Scientist: How does a minibinder grip a largely helical surface that mixes small hydrophobic patches with histidines, arginines and acids? The target is a transcriptional regulator from Actinomycetes.

Target sequence: MSHDPVALTDPIAMRALAHPLRLALLRQLTEAGPATATQLAERTGVSAPSASYHLKQLAKYGFVEDADPPEKGRDRPWRARGRGMHWSAGAGESTEFVAASRLLRDEFTNHALTSLRSYWRDEDTYDASWQEAAFVLADTAAMTADEVQEVNEELRQLIARFRDRPDGQRPKDARPVRLFGFGVPEQP

Starting binder, our first template: MTEEEKIKEQAKAAVEYLKEKTGVKKIDNQSFFHDEDEGITYFTIYADNTEYVVSSDGELATIPLN

Colleague: It needs nonpolar side chains that fit the patches and polar ones that reach their partners. All structures and binding outcomes here are computed, not measured.

Scientist: The first trial makes F33T and Y42F. Binder F33 rests on target R15, A18, H19 and P20, while Y42 covers H19, P20 and L21 and hydrogen-bonds to H54. Are they worth keeping?

Colleague: No, predicted binding declines sharply, and no reliable pose emerges. Losing the ring at 33, the hydroxyl at 42, or both could be responsible.

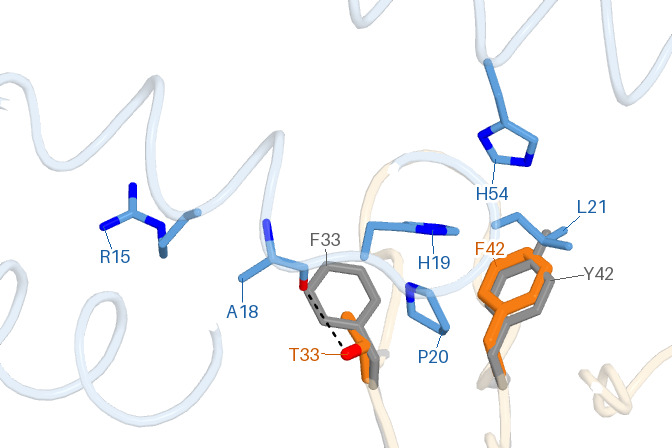
F33T and Y42F near target R15, H19, P20 and H54, with old side chains gray, new ones orange and target residues blue. Throughout, dashed lines are the polar contacts of just the one model drawn; the text goes by what most predictions agree on, which may be fewer bonds.

Scientist: Judge D35P with E59D. Binder D35 lies against target H19 and salt-bridges R22, and E59 hydrogen-bonds to target S47. Does binding drop?

Colleague: Yes, it is predicted to drop steeply, leaving the placement uncertain. Proline removes a charge and may distort the first strand, while aspartate shortens the reach from the fourth.

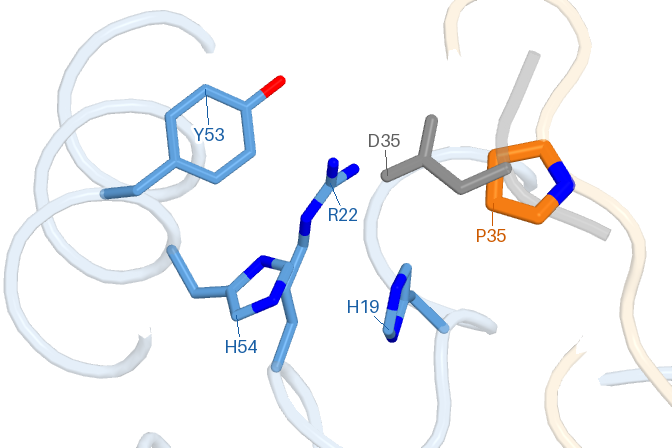
D35P beside target H19, R22, Y53 and H54.

Scientist: Would you expect K26E, D28E and V53I to help? Binder K26 and D28 have no stable contacts, and V53 sits on target P20 and L21.

Colleague: Yes, they should help, and this becomes the template. E26 stays unengaged, E28 salt-bridges target R121, and I53 covers the same patch. Binder N29 and Y46 also gain contacts. Longer reach at 28 and fuller packing at 53 are plausible reasons, though neither is isolated.

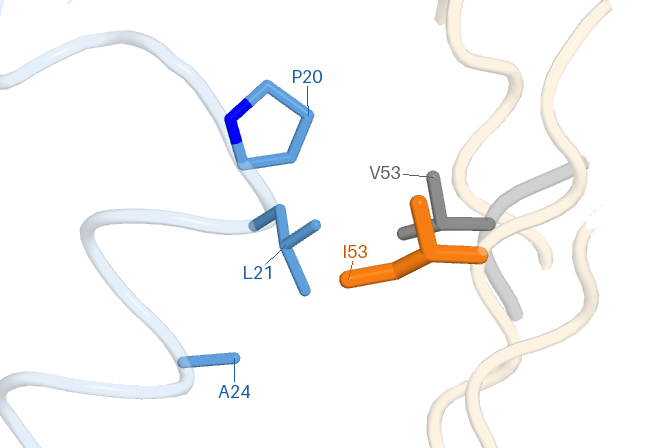
V53I beside target P20, L21 and A24.

Scientist: Following E28K and E51K, how does the binder compare? Its E28 pairs with target R121, while E51 sits near the like-charged target E107.

Colleague: It is modelled to bind far worse. K51 pairs with E107 but also approaches the positive target R27, and K28 loses its salt bridge. Position 51 lies between opposite charges, so reversal may just exchange one repulsion for another.

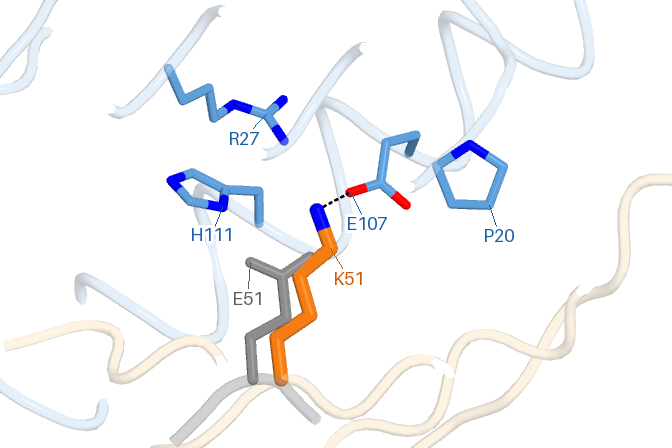
E51K among target P20, R27, E107 and H111.

Scientist: Would D35A and D37L be worth adopting? Binder D35 holds target H19 and R22, and the loop residue D37 grazes target Y53.

Colleague: No, computed binding declines greatly. A35 meets target P20 and L37 meets H19, but the R22 salt bridge is gone. Nonpolar contact apparently fails to replace what the acids provide.

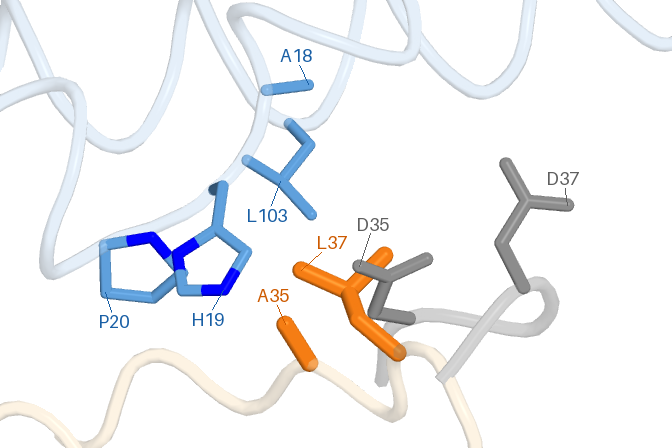
D35A and D37L near target A18, H19 and P20, with the old binder overlaid on the new pose.

Scientist: Judge D37E, L60I and L65Q. Binder D37 brushes target Y53, and L60 skims T44, G45 and V46. L65 packs against target H111, T114 and S118, its backbone bonding to R178. Does binding drop?

Colleague: Yes, heavily, in the prediction. E37 gains a hydrogen bond to Y53 and I60 remains marginal, but Q65 only skims its site. Losing leucine's packing and backbone bond may outweigh the gain.

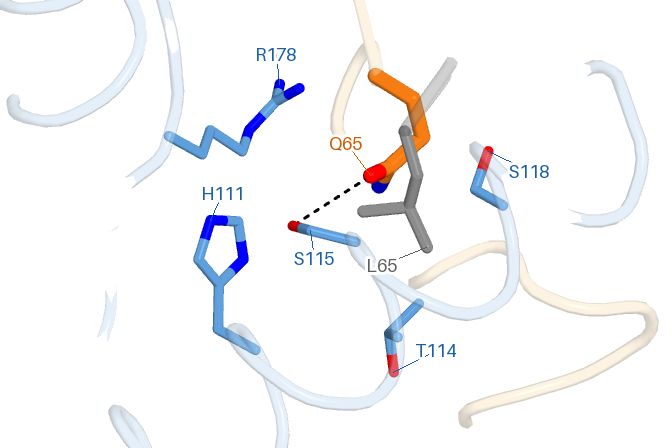
L65Q beside target H111, T114, S118 and R178.

Scientist: Would you expect F33Y, E51L and L65F to help? Binder F33 covers target A18, H19 and P20, E51 neighbors E107, and L65 lies along H111, T114 and S118.

Colleague: No, they should hinder engagement. Y33 adds a hydrogen bond to the target's R15 backbone and reaches L103, while L51 finds no lasting partner. F65 packs broadly but loses the bond to target R178, and binder E59 loses its bond to the target's S47 backbone. The larger rings may disturb the fit.

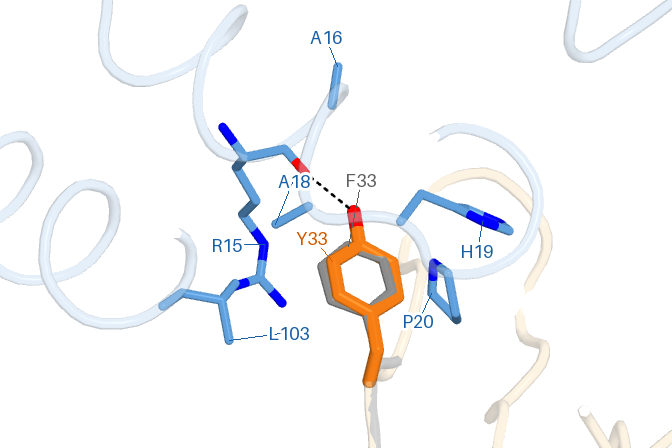
F33Y near target R15, A18, H19, P20 and L103.

Scientist: How does the binder compare after E38L, E51V and I53M? Its loop residue E38 hydrogen-bonds to target H19 and H54 and leans on Y53. E51 is near target E107, and I53 covers P20 and L21.

Colleague: Predicted binding is much weaker. L38 still meets target Y53 but cannot bond to the histidines, V51 touches T114, and M53 leaves its patch, just grazing V46. Both the polar and hydrophobic losses probably matter.

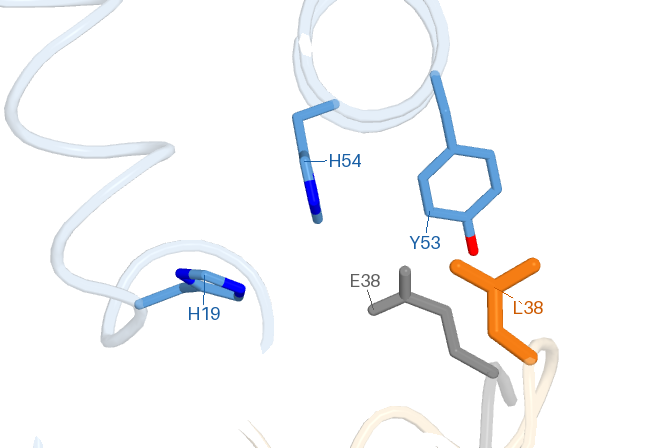
E38L beside target H19, Y53 and H54.

Scientist: Are E38R and E59D worth keeping? Binder E38 bonds to those histidines, while E59 rests on target V46 and hydrogen-bonds to S47 and S50.

Colleague: No, modelled binding falls a long way. R38 retains target Y53 and H54 but loses H19, and D59 makes no persistent contact. Aspartate has glutamate's charge but seems too short for the serines.

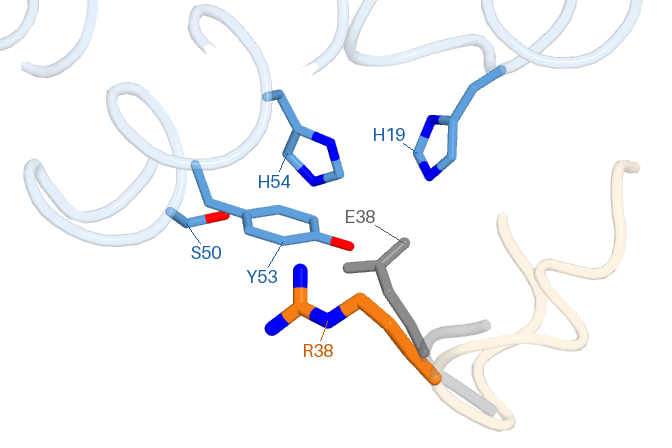
E38R beside target H19, S50, Y53 and H54.

Scientist: Judge F33L, I53L and A61D. Binder F33 and I53 both press on the target's P20 patch, and A61 lightly touches target L21, T44 and V46. Does binding drop?

Colleague: Yes, the predicted drop is large, with no trustworthy pose. Leucine may fit differently from a ring or a beta-branched chain, and D61 would bring charge to a mostly nonpolar spot.

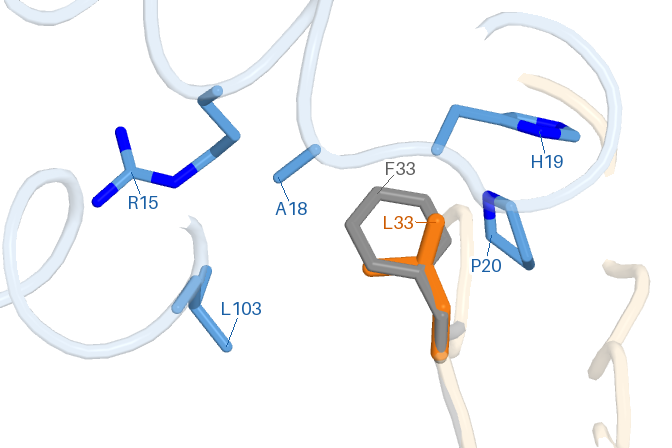
F33L near target A18, H19 and P20, with the variant overlaid on the earlier design's pose.

Scientist: Would you expect E38R to help alongside L60E? Binder E38 engages target H19, Y53 and H54, while L60 skims T44 to V46.

Colleague: No, they should hinder engagement severely. The pose is too uncertain to read contacts from. Both trials with arginine at 38 fare badly, which casts suspicion on it, though it never appears alone.

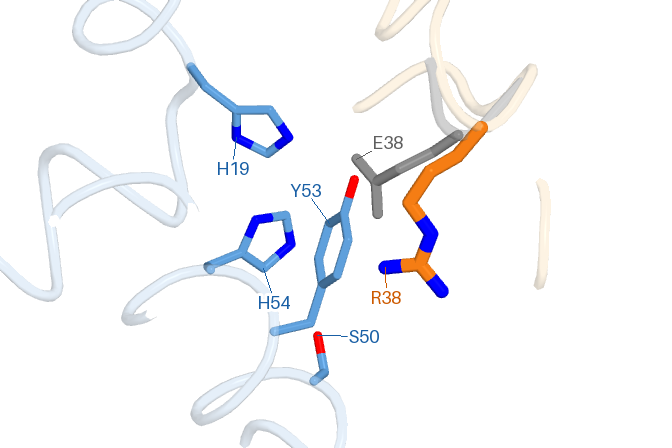
E38R near target H19, S50, Y53 and H54.

Scientist: Following N29E, E59Q and I63V, how does it compare? Binder N29 hydrogen-bonds to target N110, E59 bonds to S47 and S50, and I63 packs against A24 and T44.

Colleague: It is computed to bind far worse, and the pose moves. E29 loses its partner, Q59 forfeits the serine bonds, and V63 keeps only target A24. Position 59 may need charge as well as length, although the shift clouds that inference.

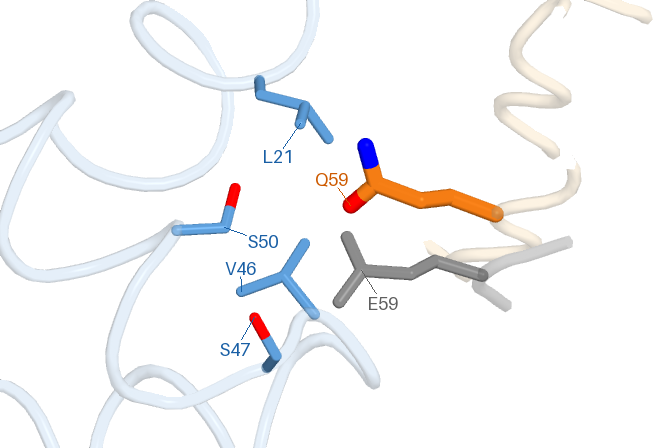
E59Q beside target L21, V46, S47 and S50.

Scientist: Would D35E and Y46K be worth adopting? Binder D35 pairs with target R22, and Y46, on the second strand, lies over N110, H111 and T114.

Colleague: No, predicted binding declines drastically, without a dependable pose. Lysine lacks tyrosine's flat packing surface, and glutamate may be too long for the site at 35.

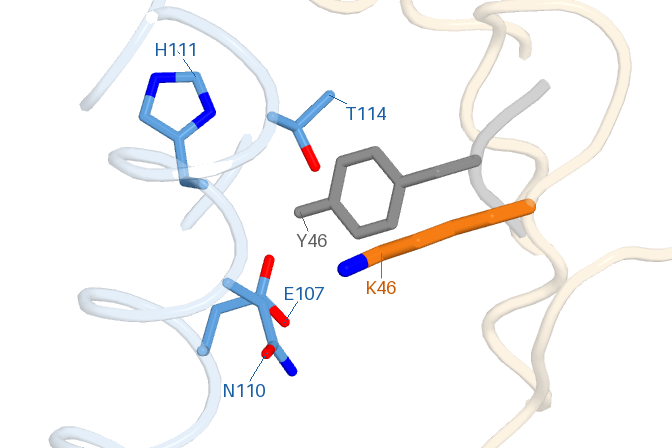
Y46K near target E107, N110, H111 and T114.

Scientist: Judge N29H with E51M. Binder N29 bonds to target N110, and E51 sits near E107. Does binding drop?

Colleague: No, it is predicted to hold about steady, and the template stays. H29 preserves the hydrogen bond and adds packing, while M51 makes only glancing contacts. Removing the like charge brings no evident benefit in this pairing.

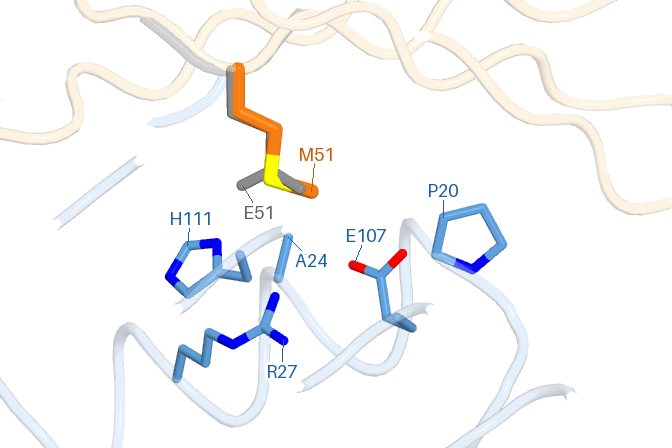
E51M among target P20, A24, R27, E107 and H111.

Scientist: Would you expect H34Y and E51Q to help? Binder H34 has no regular target contact, and E51 still faces target E107.

Colleague: Yes, they should help, and both enter the template. Y34 bonds through its backbone to target R15, Q51 lightly touches R27, E107 and their neighbors, and binder N29 gains a bond to target T114. A neutral amide may suit the mixed charges, but other neutral residues at 51 brought no gain in their trials, so Y34 could matter as much.

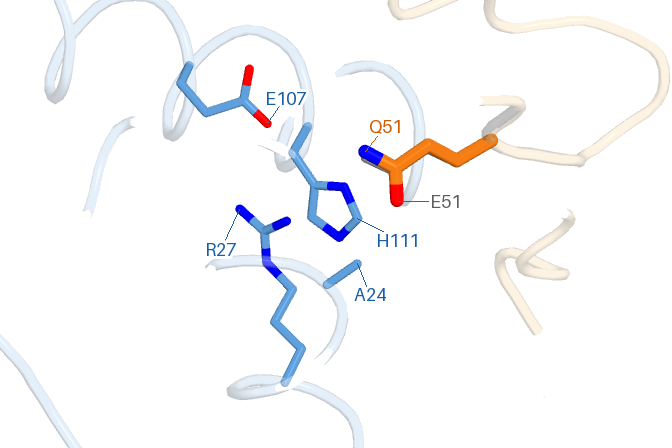
E51Q among target A24, R27, E107 and H111.

Scientist: How does the binder compare after Y34A, D37K and I63K? Its Y34 backbone bonds to target R15, D37 grazes Y53, and I63 rests on A24 and T44.

Colleague: Expected binding is far worse, and no convincing pose forms. Lysine at 63 would put charge on a packing site near target R27, but the other edits could contribute too.

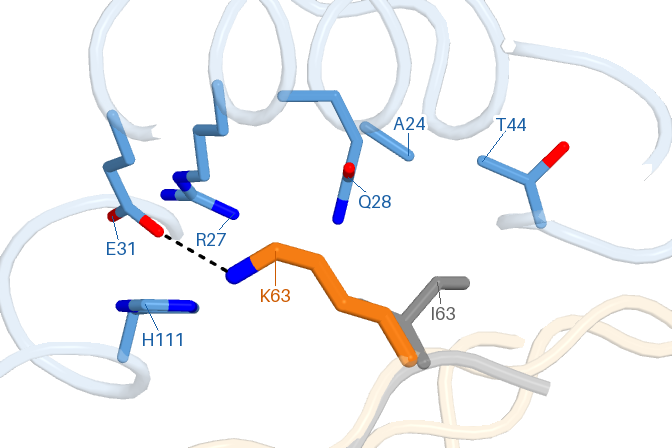
I63K near target A24, R27, Q28 and T44.

Scientist: Which design is best overall?

Colleague: The one carrying K26E, D28E, H34Y, E51Q and V53I. It is predicted to bind far better than the start, with a confidently modelled interface.

Final sequence: MTEEEKIKEQAKAAVEYLKEKTGVKEIENQSFFYDEDEGITYFTIYADNTQYIVSSDGELATIPLN

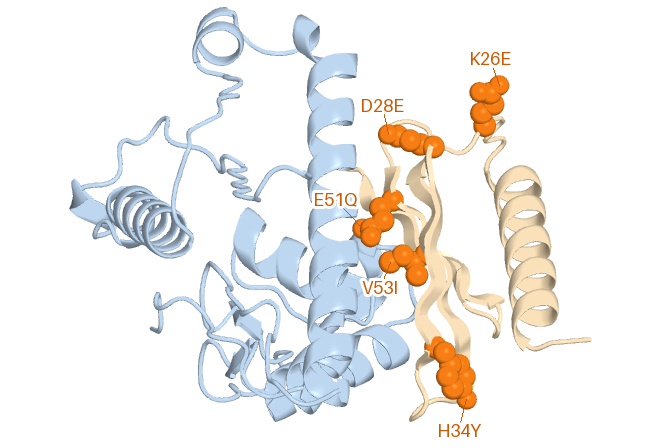
The final complex, target pale blue and binder pale orange, with side chains that differ from the start as orange spheres.

Scientist: So what does this target want from a binder?

Colleague: The predictions favor a close-fitting hydrophobic center, with binder F33, Y42 and I53 over the target's H19 to L21 stretch. Binder I63 packs against target A24 and T44, and Y46 and L65 cover the helix around T114. Backbone bonds from binder Y34, T62 and L65 reach target R15, T44 and R178.

Around these, they favor acids of the appropriate length: binder E28 for target R117 and R121, D35 for R22, E38 for H19, and E59 for S47 and S50. Binder N29, N49 and N66 add hydrogen bonds along the target's N110 to D122 stretch, and neutral glutamine is accommodated at 51.

They disfavor positive charge at binder positions 28, 38, 46 and 63, shortening E59, and replacing D35, F33 or L65, even with similar residues. Because every trial combines edits, these are lessons from combinations, and each single-position preference remains an inference.